# Antibody Fv design review: a bacterial nuclease-domain target

The target is a bacterial Phage-Barnase-EndoU-ColicinE5/D-RelE like nuclease 2 domain-containing protein.

Target sequence (residues cited without a prefix): MNDEPLIFIDHNGRKIRLTSERQNHILEHPEMLEQLNKIRETISSPEIVIATDADKTVHVYHRYYNTTPVTSKFLLVVVKMLDDDAFILTAFFSNRSKKGSILWQA

Starting Fv (heavy chain H: and light chain L:, each numbered sequentially): VH: QVQLVQSGAEVKKPGASVKVSCKAFGYTFIRYIIHWVRQAPGQGLEWVGWIYPRIDETNYAQKFQGRVTMTRDTSISTAYMELSRLRSDDTAVYYCARFAAQEPMKFIWGQGTMVTVSS VL: DIQMTQSPSSVSASVGDRVTIACRASESISNRLNWYQQRPGKAPQLLIYAASSLESGVPSRFSGSGSGTDFTLTINSLQPEDFATYYCQQNYSSSPTFGGGTKLEIK

A model of the two together, with the target as the first chain:
Amino acid sequence: MNDEPLIFIDHNGRKIRLTSERQNHILEHPEMLEQLNKIRETISSPEIVIATDADKTVHVYHRYYNTTPVTSKFLLVVVKMLDDDAFILTAFFSNRSKKGSILWQA
Amino acid sequence: QVQLVQSGAEVKKPGASVKVSCKAFGYTFIRYIIHWVRQAPGQGLEWVGWIYPRIDETNYAQKFQGRVTMTRDTSISTAYMELSRLRSDDTAVYYCARFAAQEPMKFIWGQGTMVTVSS
Amino acid sequence: DIQMTQSPSSVSASVGDRVTIACRASESISNRLNWYQQRPGKAPQLLIYAASSLESGVPSRFSGSGSGTDFTLTINSLQPEDFATYYCQQNYSSSPTFGGGTKLEIK
């Protein structure tokens, strides 16, 4: 039984949780199968981090990959940021960045 | 040295198009969004749009939707802005610029390109 | 788009004076506001970022304040090189916009 959330450390040393429920949500996209290492890399070493226009507490970590299971090469990891907590909402490949305020660039 | 170098001045007639280039030096071109900002003579700064060169993604000010196209050639580290259906009030200096989020000293402006639209 | 309104559009002042310039956003932008100085014939140069943080190399006579919708640039003890045009800019949204500018002229 594996109910414990996975813990990722971002580029600033902040802890970000990925629950089993959110992991299952991500896997509703079959191309995300076996992409956990890319999620970890994107959190720890993003190219750009954006706070969305719609909700500034939602931060999107972006990392480019030359090789992915699909034609889209940008991995987006969507994180909810609270005062004492941070957790992954979803992750997916895209050809577009998220619109918002640039918080950080590599 | 980080630098943005723009193409030379252009004189155009109303109804024509203009394409301004912006070549990047001294940094990894595809990582950073390039903004375009214009300034009509005696007037203020006006944001036109941006391009994210890695993924060829663009975002344009509403005023310019349908008339502006931003492109890039990653092999020569160059961004382009093309403005079509020119009119006299498009006469301005057009700047390309790089704005950094966490490192403001990396705010870099090109030297500007004068575009004159007259009959 | 978030609209930025600067006032005054111009101000006349003497060397040694204290000047304030206001910038108002059409909606809250937190502290995501920059101030630029532009001398005639030159590209703009960053003075202040994040509403109140002074860019490296900028004299301490420049200061910024404000949060939300209302922001102020203050120049203490004006120097001859300070006669220029000043712009605010929001970087809160994916579509950054500028204020209309404030021209600071010698009296």

All structures and effects on binding described here are computed predictions, not measurements.

## 1. H:R54->M

With H:R54->M in CDR-H2, the candidate ranks worse than the starting design. The arginine forms a salt bridge with target E47 and lies against Y64, whereas the methionine variant cannot be placed reliably. Methionine is long but neutral, so the lost charge pair is a likely cause.

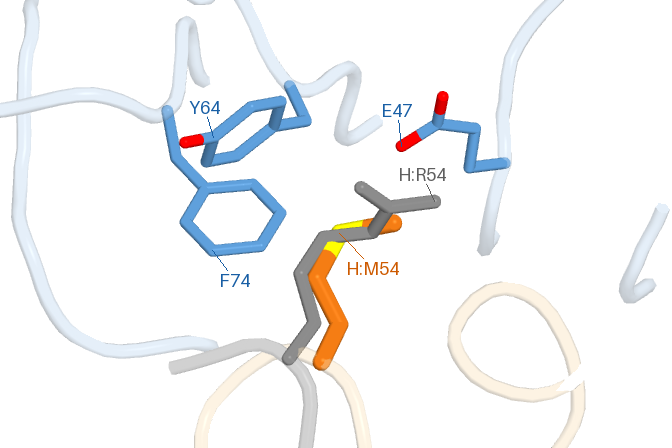
H:R54->M near E47, Y64 and F74, with the old side chain in gray, the new one in orange and target residues in blue. In every panel, a dashed line is a polar contact in that particular model; the description keeps to bonds found in a majority of the models.

## 2. H:Y52->N

Predicted affinity falls sharply with H:Y52->N, also in CDR-H2. The tyrosine hydrogen-bonds to E47 and rests against I48, F74 and S97. The variant has no dependable pose, but asparagine is probably too small to span that patch.

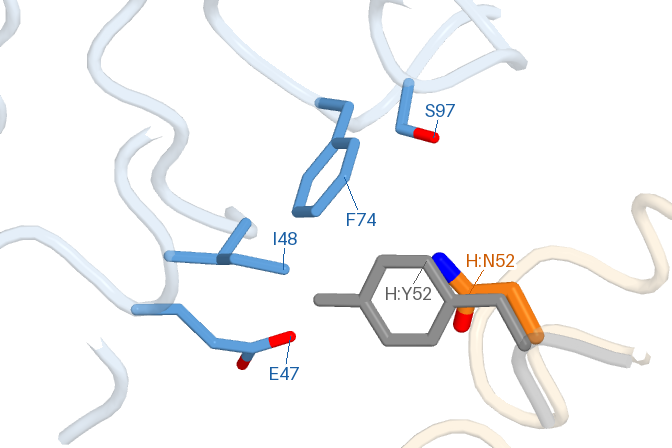
H:Y52->N, with the variant overlaid on the earlier pose beside E47, I48, F74 and S97.

## 3. H:P104->G and L:S93->H

Pairing H:P104->G in CDR-H3 with L:S93->H in CDR-L3 makes the modelled interaction stronger, and this candidate becomes the current lead. The serine only grazes D53, K56, G100 and S101, while the larger histidine settles against D53. Neither residue at H:104 holds a steady target contact, though glycine may let the loop relax.

Elsewhere, H:A101 gains a backbone hydrogen bond to Q105, H:R31 loses one, and H:I55 reaches Y64. This comparison cannot divide the credit between the two edits.

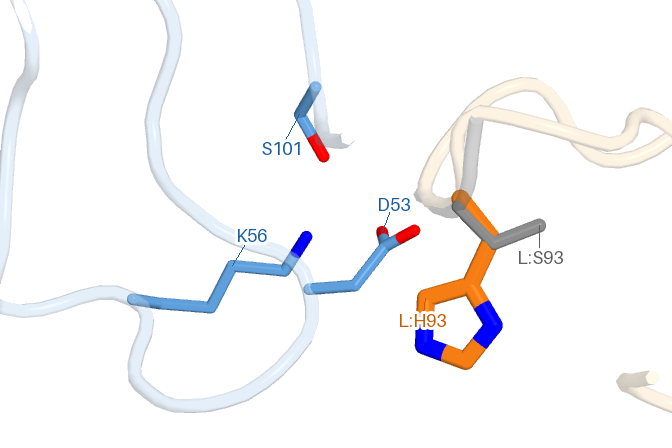
L:S93->H beside target D53, K56 and S101.

## 4. H:A100->K

The CDR-H3 edit H:A100->K ranks better and is carried forward. Alanine and lysine both merely brush Q105, and the only other change is that H:R54 loses contact with F74. The contacts do not explain the gain.

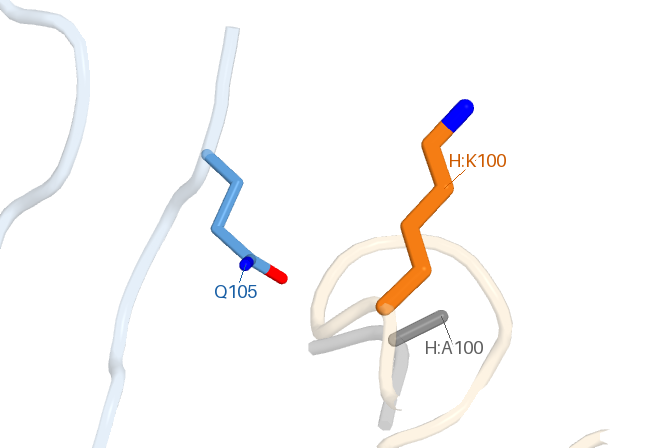
H:A100->K beside target Q105.

## 5. H:R31->G

H:R31->G in CDR-H1 leaves the modelled interaction much weaker. The arginine lies against A106, the last residue of the target chain, and the glycine variant yields no trustworthy pose. Losing that contact, the positive charge or some loop rigidity could each contribute.

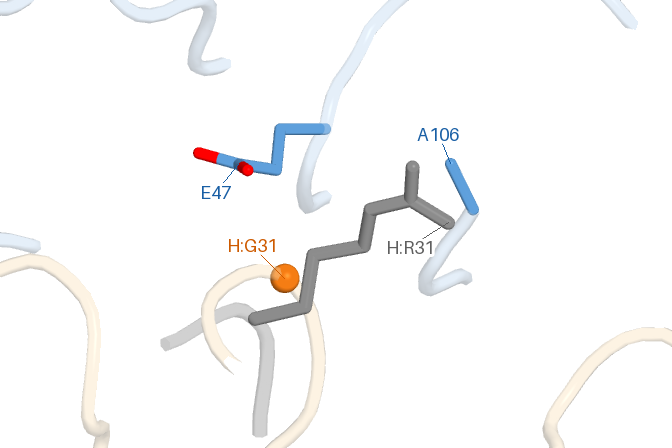
H:R31->G near target E47 and A106.

## 6. H:Y32->A

Predicted affinity rises with H:Y32->A in CDR-H1, and the edit joins the current lead. The tyrosine presses against Q105 and hydrogen-bonds to the A106 backbone, while alanine hardly reaches Q105.

In exchange, H:I33 meets I102 and Q105, and H:W50 meets I102, although H:Y52 gives up a hydrogen bond to E47 and its contacts with F74 and S97. Removing the ring may let hydrophobic neighbours sit closer to the target's last strand.

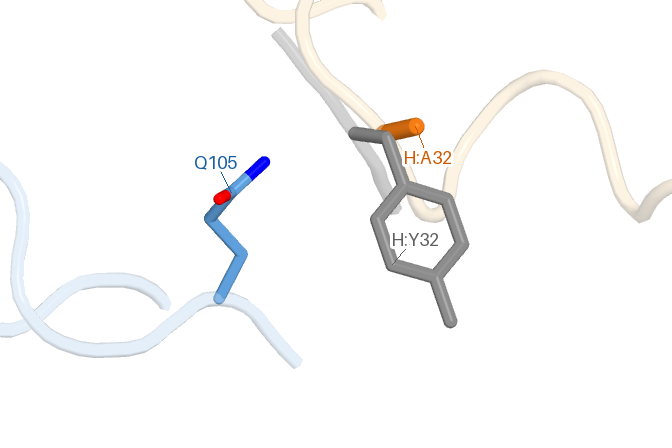
H:Y32->A beside Q105, with the old binder overlaid on the new pose.

## 7. H:A101->V

The candidate carrying H:A101->V in CDR-H3 ranks worse. Valine keeps alanine's contacts with I102 and L103 and its backbone hydrogen bond to Q105, and adds packing against W104 and Q105. However, H:I33 and H:F99 both lose I102, and H:Y52 loses Q105. The branched side chain seems to gain its contacts at its neighbours' expense.

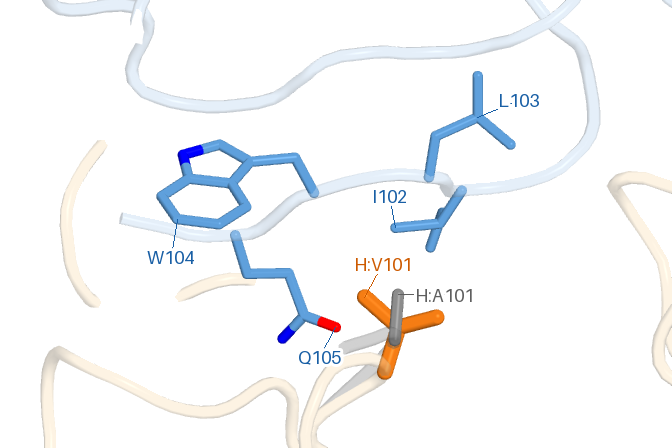
H:A101->V among target I102, L103, W104 and Q105.

## 8. H:R31->V

H:R31->V brings a large fall in predicted affinity. Valine keeps the A106 contact and adds E47, but the pose shifts. H:I33 leaves Q105 and H:W50 leaves I102, while H:Y52 trades the backbone of E47 for its side chain.

Since glycine and valine both do badly, loop flexibility alone is an unlikely explanation. Arginine's length, or its charge near the acidic E47, probably matters.

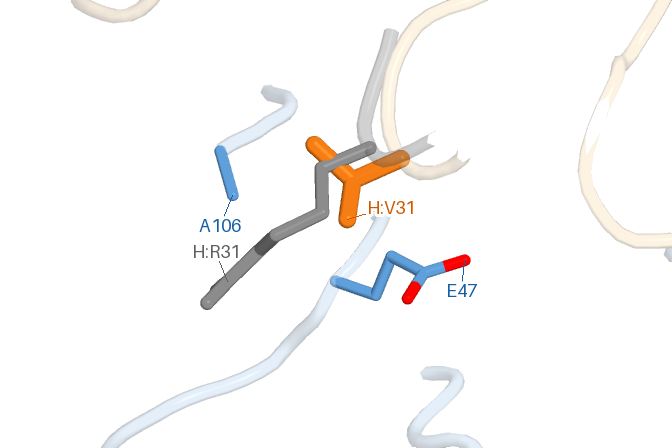
H:R31->V near E47 and A106, with the old binder overlaid on the new pose.

## 9. H:Q102->H

The modelled interaction gets far weaker with H:Q102->H in CDR-H3. Both residues lie against W104, but only glutamine hydrogen-bonds to the Q105 backbone. The contacts of H:I33 with Q105 and H:W50 with I102 also disappear. Histidine's rigid ring apparently cannot put a polar group where the flexible amide does.

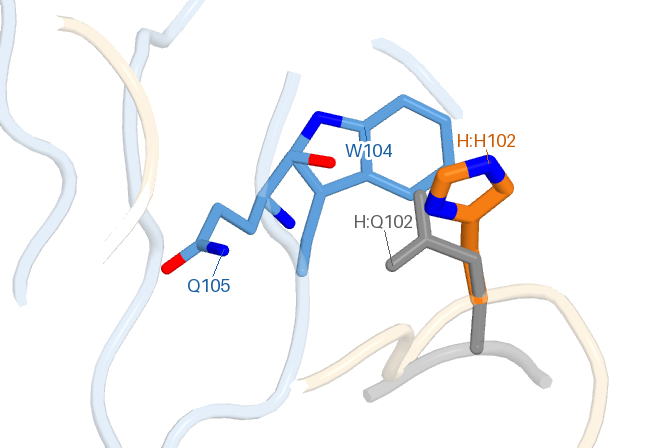
H:Q102->H beside target W104 and Q105.

## 10. H:M105->L and L:H93->S

Together, H:M105->L in CDR-H3 and the reversion L:H93->S rank far worse. Leucine keeps methionine's contact with L103 and adds W104, while serine gives up the packing against D53 and only skims G100 and S101. The pose moves, taking H:W50 off I102 and H:Y52 off Q105. Either edit could be responsible.

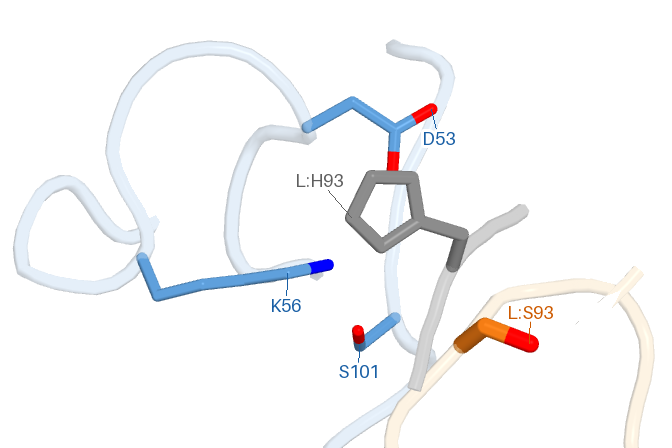
L:H93->S in the paired candidate, near D53, K56 and S101.

## 11. L:H93->S

Predicted affinity falls with L:H93->S alone. Histidine's packing against D53 gives way to glancing contacts with D53 and S101, with no changes elsewhere. This isolates a benefit of histidine, plausibly its reach toward the acidic loop residue. The loss is smaller than in candidate 10, suggesting that H:M105->L adds a cost there.

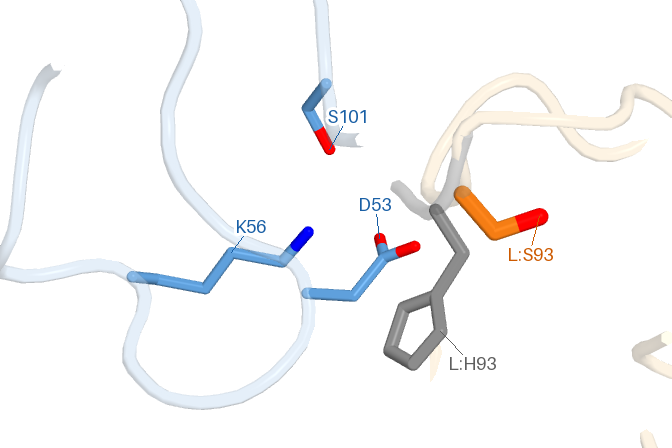
L:H93->S as a single edit, near D53, K56 and S101.

## 12. H:T58->F

H:T58->F in CDR-H2 ranks about the same, so the current lead keeps threonine. Both residues hydrogen-bond to R96 through their own backbone, which probably explains why the side chain matters little.

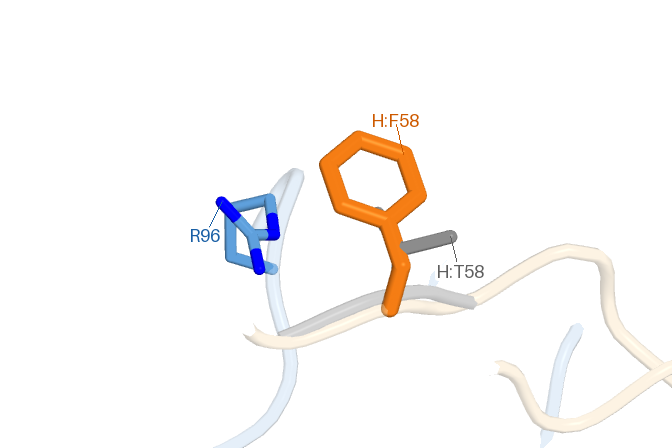
H:T58->F beside target R96.

## 13. L:R32->Y

Predicted affinity is essentially unchanged by L:R32->Y in CDR-L1, and the edit is not kept. In the current lead the arginine only grazes S101 and L103, and tyrosine makes no lasting contact. There appears to be little to lose here.

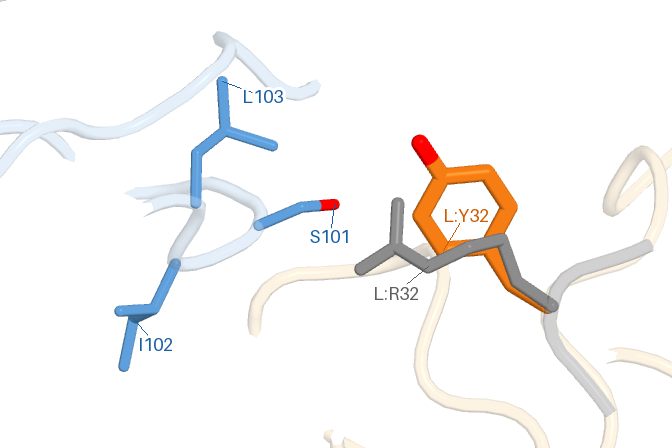
L:R32->Y near target S101, I102 and L103.

## 14. H:W50->V and H:A101->I

Combining H:W50->V in CDR-H2 with H:A101->I in CDR-H3 makes the modelled interaction much weaker. Both original residues touch I102, and the alanine also contacts L103 and bonds to Q105 through its backbone. No reliable pose emerges for the variant. Valine removes a broad aromatic surface, and isoleucine may crowd the strand as suspected in candidate 7, but their effects cannot be separated.

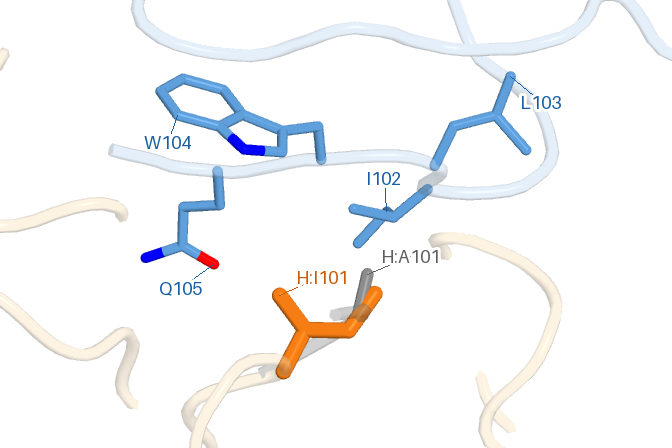
H:A101->I with target I102, L103, W104 and Q105.

## 15. H:F99->W and L:S94->D

The candidate with H:F99->W in CDR-H3 and L:S94->D in CDR-L3 ranks far worse. Tryptophan touches I102 and Q105 but lacks phenylalanine's backbone hydrogen bond to Q105. Serine bonds to D53 through both backbone and side chain and lies against K99 and G100, whereas aspartate touches only I102.

The salt bridge from H:R54 to E47 also breaks, as does a hydrogen bond from H:K100 to the Q105 backbone. Repulsion from D53 and the bulk of tryptophan are both plausible causes.

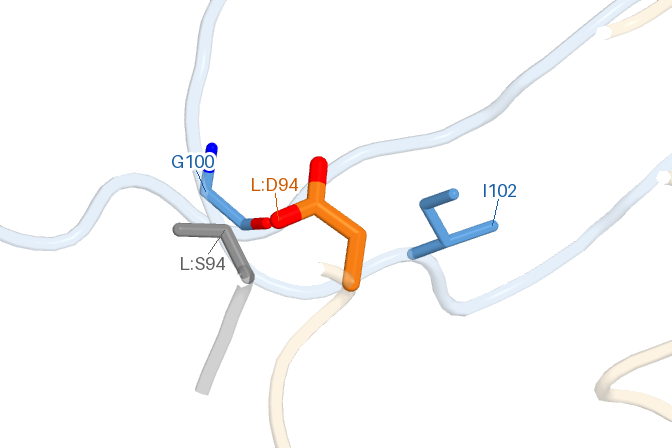
L:S94->D near G100 and I102, with the old binder overlaid on the new pose.

## 16. L:N91->L

With L:N91->L in CDR-L3, predicted affinity rises and the candidate becomes the current lead. Both residues scarcely reach S101, so target contacts do not account for the result. Leucine might instead improve packing within the Fv.

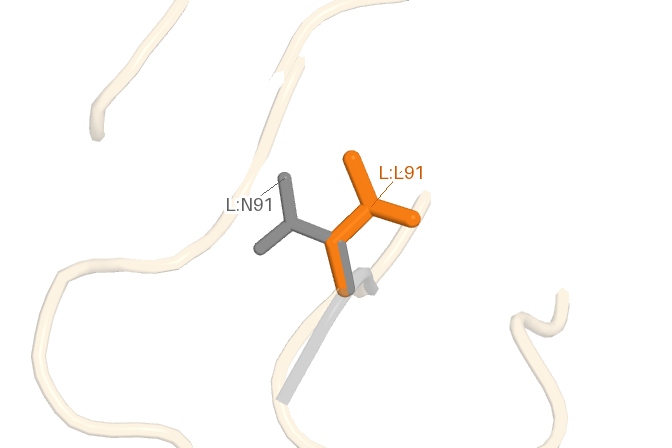
L:N91->L, with no target residue close enough to be drawn.

## The resulting design

Candidate 16 is the best overall, ranking far better than the start with a confidently predicted interface. It carries H:Y32->A, H:A100->K, H:P104->G, L:N91->L and L:S93->H.

Final sequence: VH: QVQLVQSGAEVKKPGASVKVSCKAFGYTFIRAIIHWVRQAPGQGLEWVGWIYPRIDETNYAQKFQGRVTMTRDTSISTAYMELSRLRSDDTAVYYCARFKAQEGMKFIWGQGTMVTVSS VL: DIQMTQSPSSVSASVGDRVTIACRASESISNRLNWYQQRPGKAPQLLIYAASSLESGVPSRFSGSGSGTDFTLTINSLQPEDFATYYCQQLYHSSPTFGGGTKLEIK

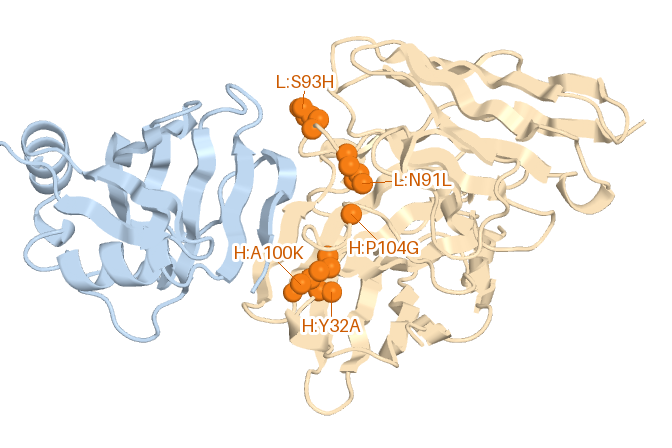
The final complex, with the target in pale blue, the binder in pale orange and side chains that differ from the start as orange spheres.

## What this target wants from a binder

The predictions favor a close fit along the target's last strand, G100 to Q105. Hydrophobic H:I33, H:W50 and H:F99 gather around I102, and H:M105 covers L103. Q105 takes hydrogen bonds from the backbones of H:F99 and H:A101 and, in the final model, from the long polar side chains of H:K100 and H:Q102. Alanine is preferred to the larger residues compared at H:32 and H:101.

Around E47 and A106, the models favor arginine at H:31 and H:54 and tyrosine at H:52. Acidic H:E57 pairs with R96, though no candidate tests it. Target D53 is best served by histidine at L:93, with a small hydrogen-bonding serine beside it at L:94. Leucine is favored at L:91, while H:58 and L:32 each tolerate the aromatic residue tried.

The predictions argue against shortening either of those arginines, shrinking H:Y52, replacing the amide of H:Q102 with a ring, or adding bulk at H:101. Paired edits also cast doubt on an acid at L:94, a small residue at H:50, tryptophan at H:99 and leucine at H:105. Avoid adding contacts at one position when they pull its neighbours off I102 and Q105.